Researcher: The target is a DUF3572 domain-containing protein from Paracoccus: MTNPTETARDIADRLMLHVLGDPELLSSLMGRSGITPDQLRALVNGPDIHGFILDFVAESDDRVMQCADATGISAAEIGHAARLLNRRD

The starting binder is an antibody Fv: VH: QVQLVQSGAEVKKPGSSVKVSCKASGYDVDVYFHNWVRQAPGQGLEYLGIINAFFDYINYNEKFKGRVTITADKSTSTAYMELSSLRSEDTAVYYCARLDVETPRRDENTNVWGQGTMVTVSS VL: DVVMTQSPLSLPVTLGQPASISCRSSQSLVLSGGSSRLYWFQQRPGQSPRRLIYQASNRASGVPDRFSGSGSGTDFTLKISRVEAEDVGVYYCMQNIKKPITFGQGTKLEIK

A model of the two together, with the target as the first chain:
């Protein structure tokens, strides 16, 4: 059995591929953050992409449900991954 | 409407390189993820890697460690796969595909494969 | 890498009869209580592969209902309830739980 952090990273990676491949989600991501295409390319290829994607998806119940339907990852699993990788006090 | 058209068959000597092209029609090549898969004669399918050129996102199968290079050219809407240091075991049909298992399951545009390119490596 | 093992590798079938193809993975394809990350592809003679089944049991768009997928975890089955002439080809299972994506060896379905 894979440890919880490794599973959370796998979940985030799958969500990243879905978000980046969906024009509506990508437009929302860029609008939410004010990020330029060059900054997004750097983020995608850097160490912070998984946390960034999980925060984006988990901010909206509609996004969580859309992503869950598209990927087959449950809303509960998405939420848990977000809490685990982006621990905030 | 959407389709992927690959370059023609090639015969190569061991130690050389091959570069297979894959032209996207009906959409811009850099908007979607594209996968490369090969199939040796009488064998199963083997995954090589994935690209999204808009994000400069590339991931390779580690088995090919530094021998495979995947690129794309938006101006010609064409993806490329180059395999170097060729061996006889690299003889295969090479496919480009939108192997999209993480987008809407109902969309027929998520199963677009090129026609394949036969690469023969022989002395 | 996750090893995908299919059986049989060659499957001669009489027209109108059922066919069953097994696929076994070297590790679980279930991601934290979710769906199994197992996909079935069909490659007709001289054609590129096409997706038949996603996430173990869901038929892709345009796939006839005589095709069904079942199984979970490490053991999966593709069934064709009544084989037709157009079903001739090679069938592959594929996993997408761990990088790299890996395929089974293929099962060649033939009409005897």
């Amino acid at each position: 059995m894979t440890n919880p952090t490794e599973t959370a990273r796998d979940i985030a990676d799958r969500l990243m591929l879905h978000v980046l491949g969906d024009p509506e989600l990508l437009s929302s991501l860029m609008g939410r953050s004010g990020i330029t295409p060059d900054q997004l390319r750097a983020l995608v290829n850097g160490p912070d992409i998984h946390g960034f994607i999980l925060d984006f998806v988990a901010e909206s119940d509609d996004r969580v449900m859309q992503c869950a339907d598209a990927t087959g990852i449950s809303a509960a699993e998405i939420g848990h991954a977000a809490r685990l990788l982006n621990r905030r006090d | 409407q959407v389709q992927l058209v690959q370059s023609g068959a090639e015969v190569k000597k061991p130690g050389s390189s091959v570069k297979v092209s894959c032209k996207a029609s009906g959409y811009d090549v850099d908007v979607y993820f594209h996968n490369w898969v090969r199939q040796a004669p009488g064998q199963g399918l083997e995954y090589l890697g994935i690209i999204n050129a808009f994000f400069d996102y590339i991931n390779y199968n580690e088995k090919f460690k530094g021998r495979v290079t995947i690129t794309a050219d938006k101006s010609t809407s064409t993806a490329y796969m180059e395999l170097s240091s060729l061996r006889s075991e690299d003889t295969a049909v090479y496919y480009c595909a939108r192997l999209d298992v993480e987008t809407p399951r109902r969309d027929e545009n998520t199963n677009v494969w090129g026609q394949g390119t036969m690469v023969t490596v022989s002395s | 890498d996750v090893v995908m093992t299919q059986s049989p590798l060659s499957l001669p079938v009489t027209l109108g009869q059922p066919a069953s193809i097994s696929c076994r993975s070297s590790q679980s394809l279930v991601l934290s209580g979710g769906s199994s990350r197992l996909y079935w592809f069909q490659q007709r003679p001289g054609q590129s592969p096409r997706r038949l089944i996603y996430q173990a049991s869901n038929r892709a768009s345009g796939v006839p209902d005589r095709f069904s997928g079942s199984g979970s975890g490490t053991d999966f089955t593709l069934k064709i309830s009544r084989v037709e002439a157009e079903d001739v080809g090679v069938y592959y299972c594929m996993q997408n739980i761990k990088k790299p994506i890996t395929f089974g060896q293929g099962t060649k379905l033939e009409i005897k």

Where do they meet?

Modeller: At a mostly helical site. The heavy chain (HC) covers a hydrophobic patch around target L17, L20 and V44, while the light chain (LC) gathers around target R14 and the loop holding T71 and I73. Numbering is sequential along each chain. All structures here are computed, and each change in binding comes from how a structure predictor scores that variant's interface, not from measurement.

Researcher: What happens with HC Y to D at position 57 and E to R at position 102?

Modeller: Predicted affinity falls sharply. In the parent sequence, the best design so far, HC Y57 lies against target M16, L17 and V44, and HC E102 forms a salt bridge with target R14. The variant cannot be placed reliably, and either new charge could be responsible.

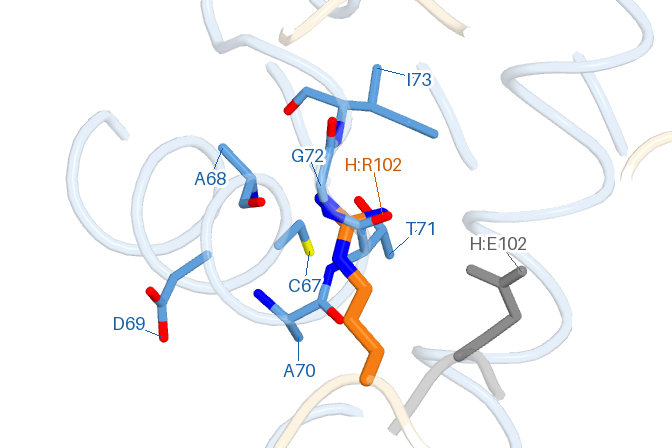
HC E (gray) to R (orange) at position 102, overlaid on the earlier pose, with target C67 through I73 in blue. Dashes in these pictures mark polar contacts in a single prediction; the text goes by what most predictions agree on, which may be fewer bonds.

Researcher: And LC R to F at position 37?

Modeller: The modelled interaction gets stronger, and this becomes the parent sequence. The arginine hydrogen-bonds to the target T71 backbone but puts a positive charge beside target R14. Phenylalanine keeps contact with R14 without repulsion, which probably outweighs losing that hydrogen bond and the HC E102 salt bridge.

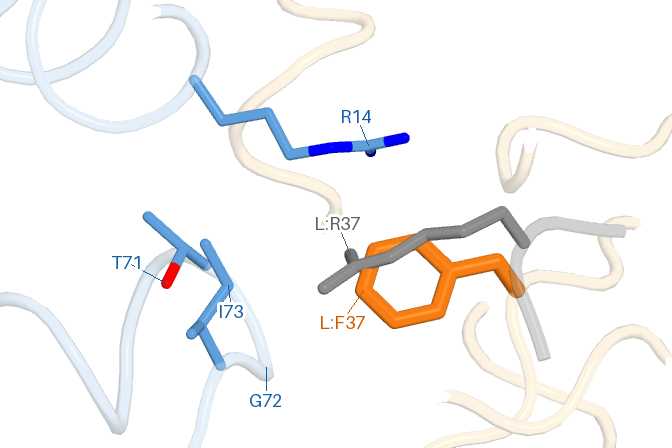
LC R to F at position 37, with target R14, T71, G72 and I73.

Researcher: What about LC N to E at position 96?

Modeller: It is predicted to bind worse. Glutamate keeps the backbone hydrogen bond to target R14 and adds a salt bridge with it, so the contacts do not explain the decline.

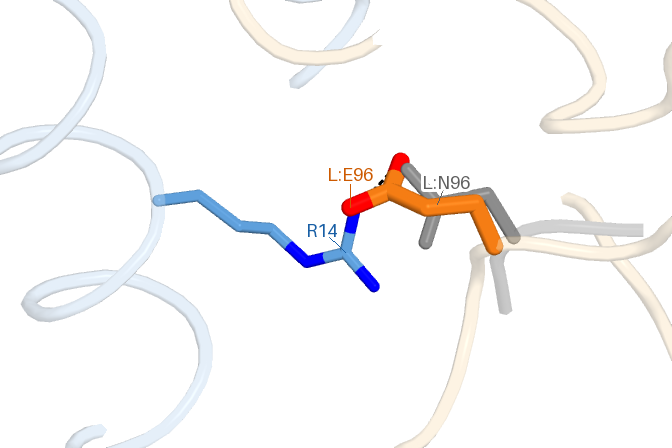
LC N to E at position 96, beside target R14.

Researcher: HC Y to R at position 57, with LC S to G at position 32?

Modeller: That design is far inferior by the score, with no dependable binding geometry. It replaces the ring resting on target M16, L17 and V44, and a serine with a backbone hydrogen bond to target E77. Charge may suit that hydrophobic patch poorly, though neither mutation is isolated.

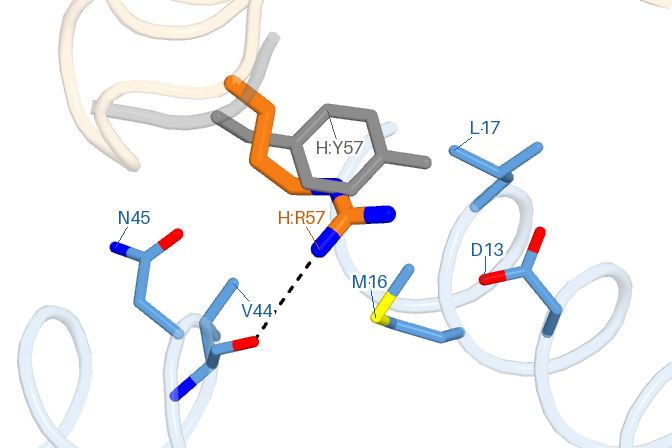
HC Y to R at position 57, with target M16, L17 and V44.

Researcher: How about HC F to I at position 33 and LC F to L at position 37?

Modeller: The modelled interaction gets much weaker, and the binder's placement becomes uncertain. HC F33 normally covers target L17, L20 and G21, while LC F37 lies against target R14. Both replacements are hydrophobic, so ring size or flatness may matter at one or both positions.

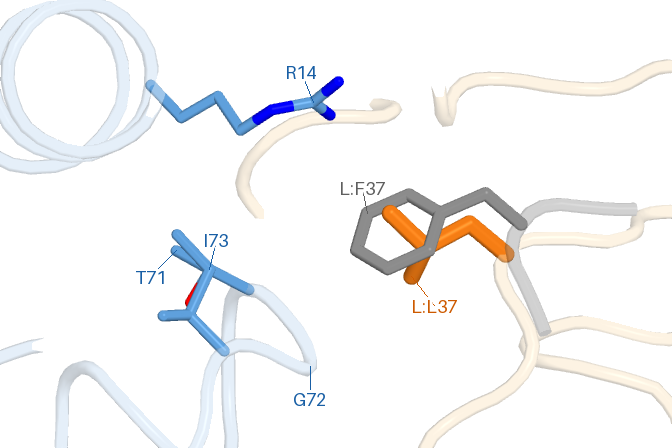
LC F to L at position 37, near target R14 and I73.

Researcher: HC F to I at position 55, together with LC S to G at position 32?

Modeller: Predicted affinity rises, and both mutations join the parent sequence. HC I55 keeps contact with target L20, L40 and V44 but gives up L26, which neighbouring HC F54 picks up along with target M30. LC G32 loses the hydrogen bond to target E77 and only grazes the surface. The hydrophobic side chains may fit together better, but the glycine could also contribute.

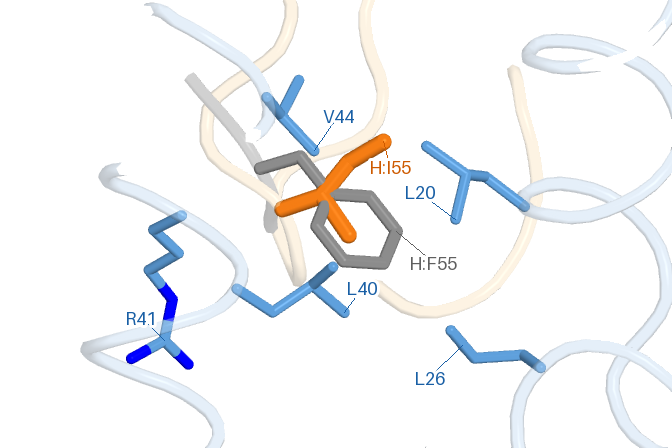
HC F to I at position 55, among target L20, L26, L40 and V44.

Researcher: What does LC L to K at position 31 do?

Modeller: It is predicted to bind far worse, and no reliable complex emerges. The leucine sits against target D10 and I11. Although lysine might pair with that aspartate, the spot appears to need nonpolar contact.

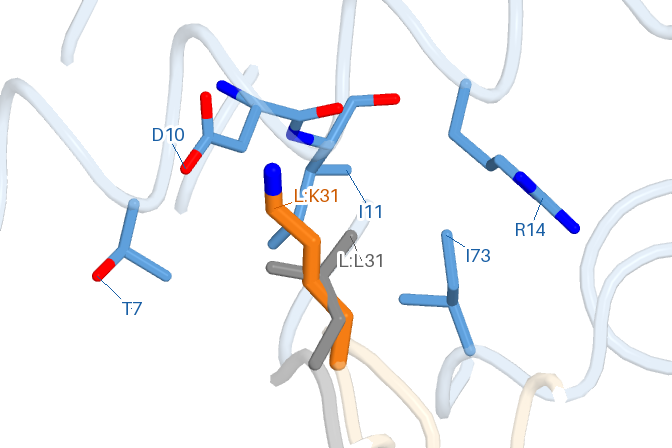
LC L to K at position 31, overlaid on the earlier pose, with target D10, I11 and R14.

Researcher: HC V to I at position 101 and P to N at position 104?

Modeller: Predicted affinity is about the same, so the parent sequence stays. HC V101 skims target R14 and HC P104 contacts target A70, whereas neither replacement holds a lasting contact. Those contacts seem dispensable, as does the salt bridge from HC R106 to target D22, which also goes.

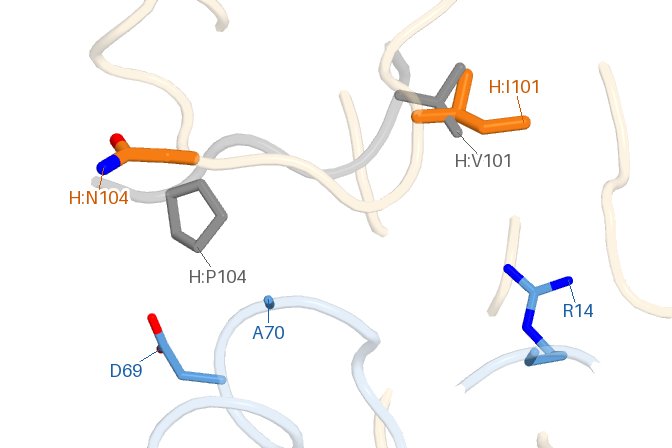
HC V to I at position 101 and P to N at position 104, with target R14, D69 and A70.

Researcher: And HC N to L at position 52 with F to P at position 54?

Modeller: The modelled interaction gets weaker. HC L52 makes fuller contact with target L20 than asparagine does, but proline, while keeping the backbone hydrogen bond to target R41, loses the ring's contacts with target L26, M30 and P37. That loss plausibly outweighs the gain.

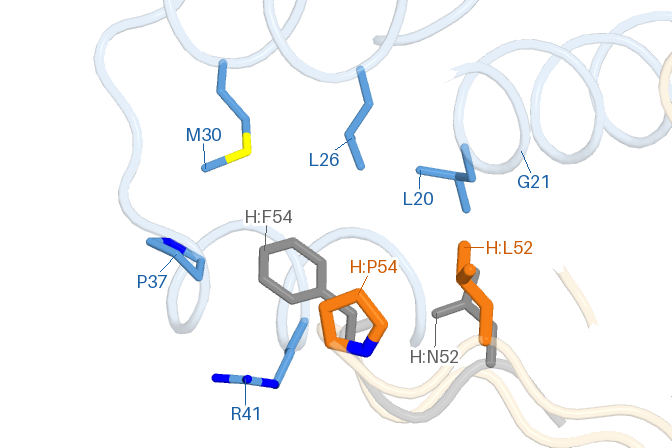
HC N to L at position 52 and F to P at position 54, with target L20, L26, M30 and P37.

Researcher: HC R to F at position 106, plus LC G to R at position 32?

Modeller: Predicted affinity falls steeply. HC F106 cannot keep the salt bridge to target D22, and LC R32 only brushes target S74 and E77. Nearby, LC L31 leaves target D10 and I11, and LC K98 loses its salt bridge to D10. The bulky arginine may disturb its loop, though either mutation could contribute.

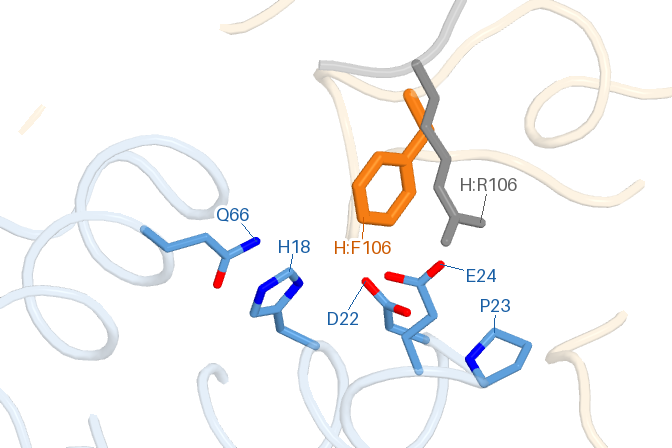
HC R to F at position 106, with target D22 and Q66.

Researcher: What about HC Y to G at position 57 and V to L at position 101?

Modeller: By the score, it is far inferior. Glycine gives up the contacts with target M16, L17 and V44, and HC L101 loses valine's faint touch on target R14. The missing ring is the likelier cause, since an earlier design sheds that faint contact without apparent cost.

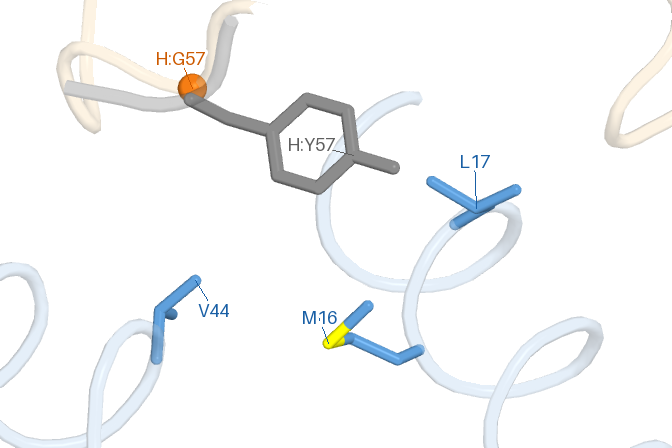
HC Y to G at position 57, facing target M16, L17 and V44.

Researcher: LC G to S at position 33?

Modeller: The modelled interaction is essentially unchanged, and the mutation is not kept. Serine hydrogen-bonds to target E77 where glycine has no stable contact, but this may merely replace bonding to water.

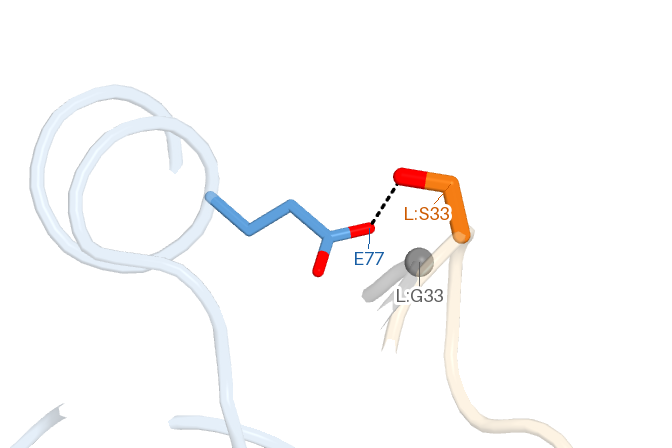
LC G to S at position 33, beside target E77.

Researcher: HC Y to R at position 57 with LC L to D at position 31?

Modeller: This design is predicted to bind much worse and has no trustworthy pose. Charges replace both the tyrosine on target M16, L17 and V44 and the leucine on target D10 and I11. Both probably sacrifice nonpolar contact, and the new aspartate may also repel target D10.

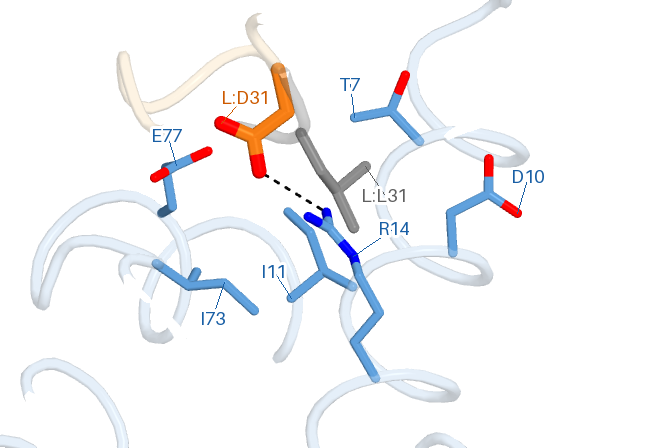
LC L to D at position 31, with target D10, I11 and R14.

Researcher: How do HC R to Y at position 105 and LC G to H at position 32 fare?

Modeller: Predicted affinity falls a long way. HC Y105 loses arginine's light contact with target Q66 and D69. LC H32 reaches target T7, but LC L31 loses target I11 and LC F37 loses target I73. Again a large residue at LC position 32 accompanies disturbed neighbours, suggesting crowding.

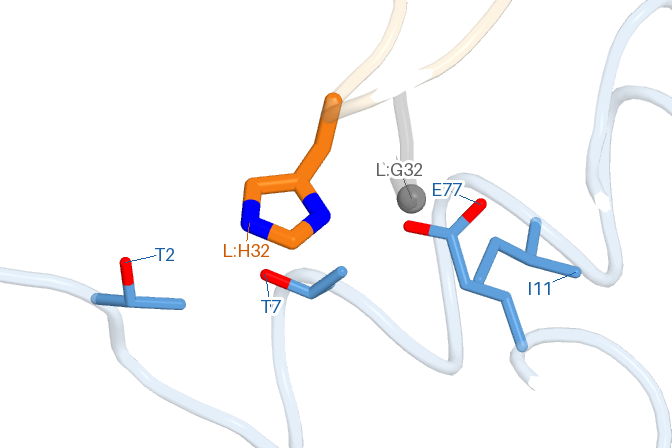
LC G to H at position 32, with target T7, I11 and E77.

Researcher: HC E to F at position 102 and LC N to Q at position 96?

Modeller: The design is about level by the score, so neither carries forward. HC F102 meets target L17, whereas glutamate only grazes target T71, and LC Q96 preserves the backbone hydrogen bond to target R14. The mutations may each be neutral or may offset one another.

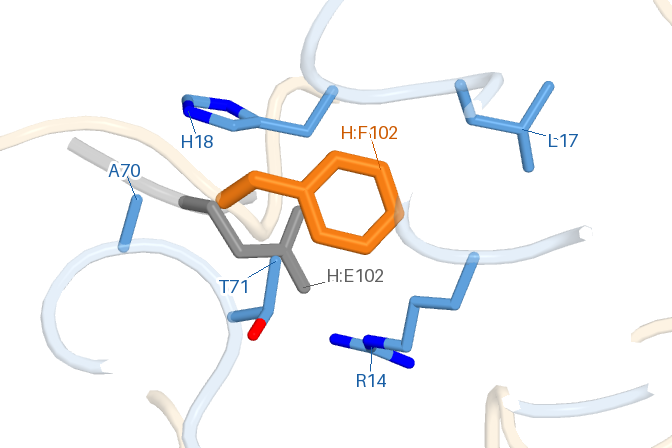
HC E to F at position 102, with target R14, L17 and T71.

Researcher: HC R to S at position 106, with LC F to R at position 37?

Modeller: The modelled interaction gets far weaker. Serine drops the salt bridge to target D22, and LC R37 trades the ring's contacts with target R14 and I73 for a hydrogen bond to the target T71 backbone and a like charge beside R14. The binder shifts, breaking hydrogen bonds from LC Q55 to target T71 and LC N96 to target R14. Repulsion probably contributes, given the earlier single mutation here.

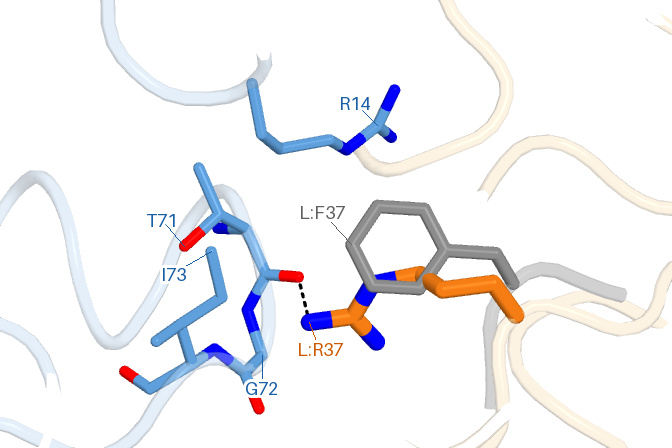
LC F to R at position 37, with target R14, T71 and I73.

Researcher: And HC N to S at position 52 with LC Y to S at position 39?

Modeller: Predicted affinity falls. HC S52 loses a marginal contact with target L20, and neither residue at LC position 39 touches the target consistently. The HC R106 salt bridge also goes, but the contacts offer no clear explanation.

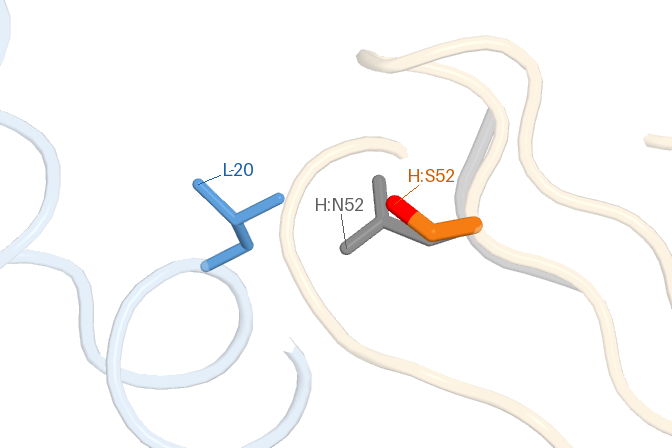
HC N to S at position 52, near target L20.

Researcher: What about HC Y to W at position 57 and E to Y at position 102?

Modeller: The design is superior by the score and becomes the parent sequence. HC W57 keeps target L17 but not M16 or V44, while HC Y102 exchanges a glancing touch on target T71 for contact with R14 and L17. Elsewhere, HC V31 gains target P23 and HC I55 gains target P37, although some backbone hydrogen bonds go. Rings flanking target L17 may bury it better, but neither mutation can be credited alone.

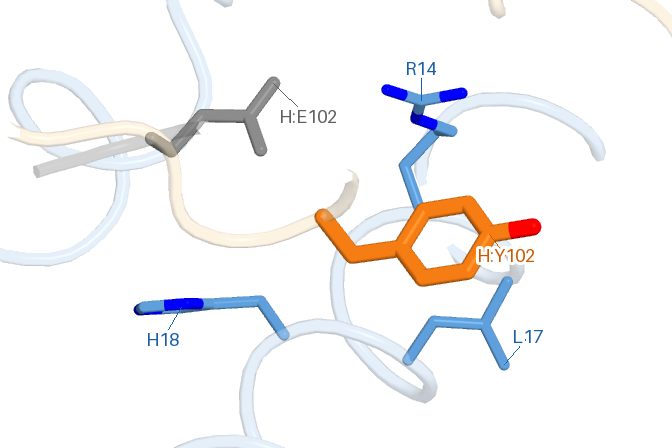
HC E to Y at position 102, with the earlier binder overlaid on the new pose, beside target R14, L17 and H18.

Researcher: Which design is best overall?

Modeller: That one, which is predicted to bind far better than the start: VH: QVQLVQSGAEVKKPGSSVKVSCKASGYDVDVYFHNWVRQAPGQGLEYLGIINAFIDWINYNEKFKGRVTITADKSTSTAYMELSSLRSEDTAVYYCARLDVYTPRRDENTNVWGQGTMVTVSS VL: DVVMTQSPLSLPVTLGQPASISCRSSQSLVLGGGSSFLYWFQQRPGQSPRRLIYQASNRASGVPDRFSGSGSGTDFTLKISRVEAEDVGVYYCMQNIKKPITFGQGTKLEIK

It carries HC F to I at position 55, Y to W at position 57 and E to Y at position 102, plus LC S to G at position 32 and R to F at position 37.

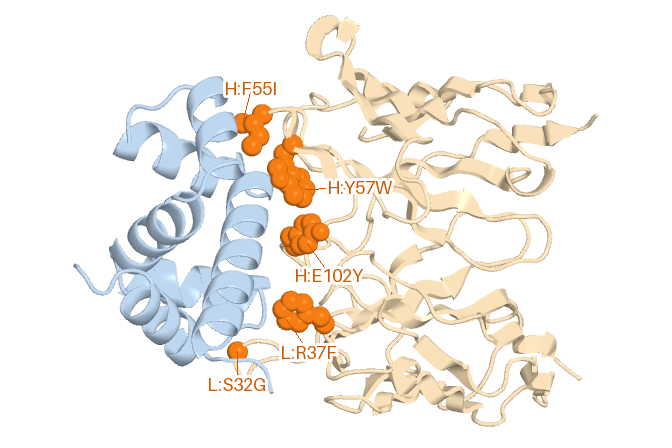
The final complex, with the target pale blue, the binder pale orange and side chains that differ from the start as orange spheres.

Researcher: What does this target want from a binder?

Modeller: The predictions favor hydrophobic cover from target L17 and L20 across to L26, M30 and V44, using aromatics at HC positions 33, 54, 57 and 102 and isoleucine at HC position 55. Around target R14, they favor phenylalanine at LC position 37 and a neutral amide at LC position 96, with LC L31 against target I11 and a small residue at LC position 32. Much of this rests on paired mutations, so individual roles remain inferences.

They disfavor charge at LC position 31, charge or glycine at HC position 57, bulk at LC position 32 and arginine at LC position 37. Adding a salt bridge or hydrogen bond does not by itself raise predicted affinity.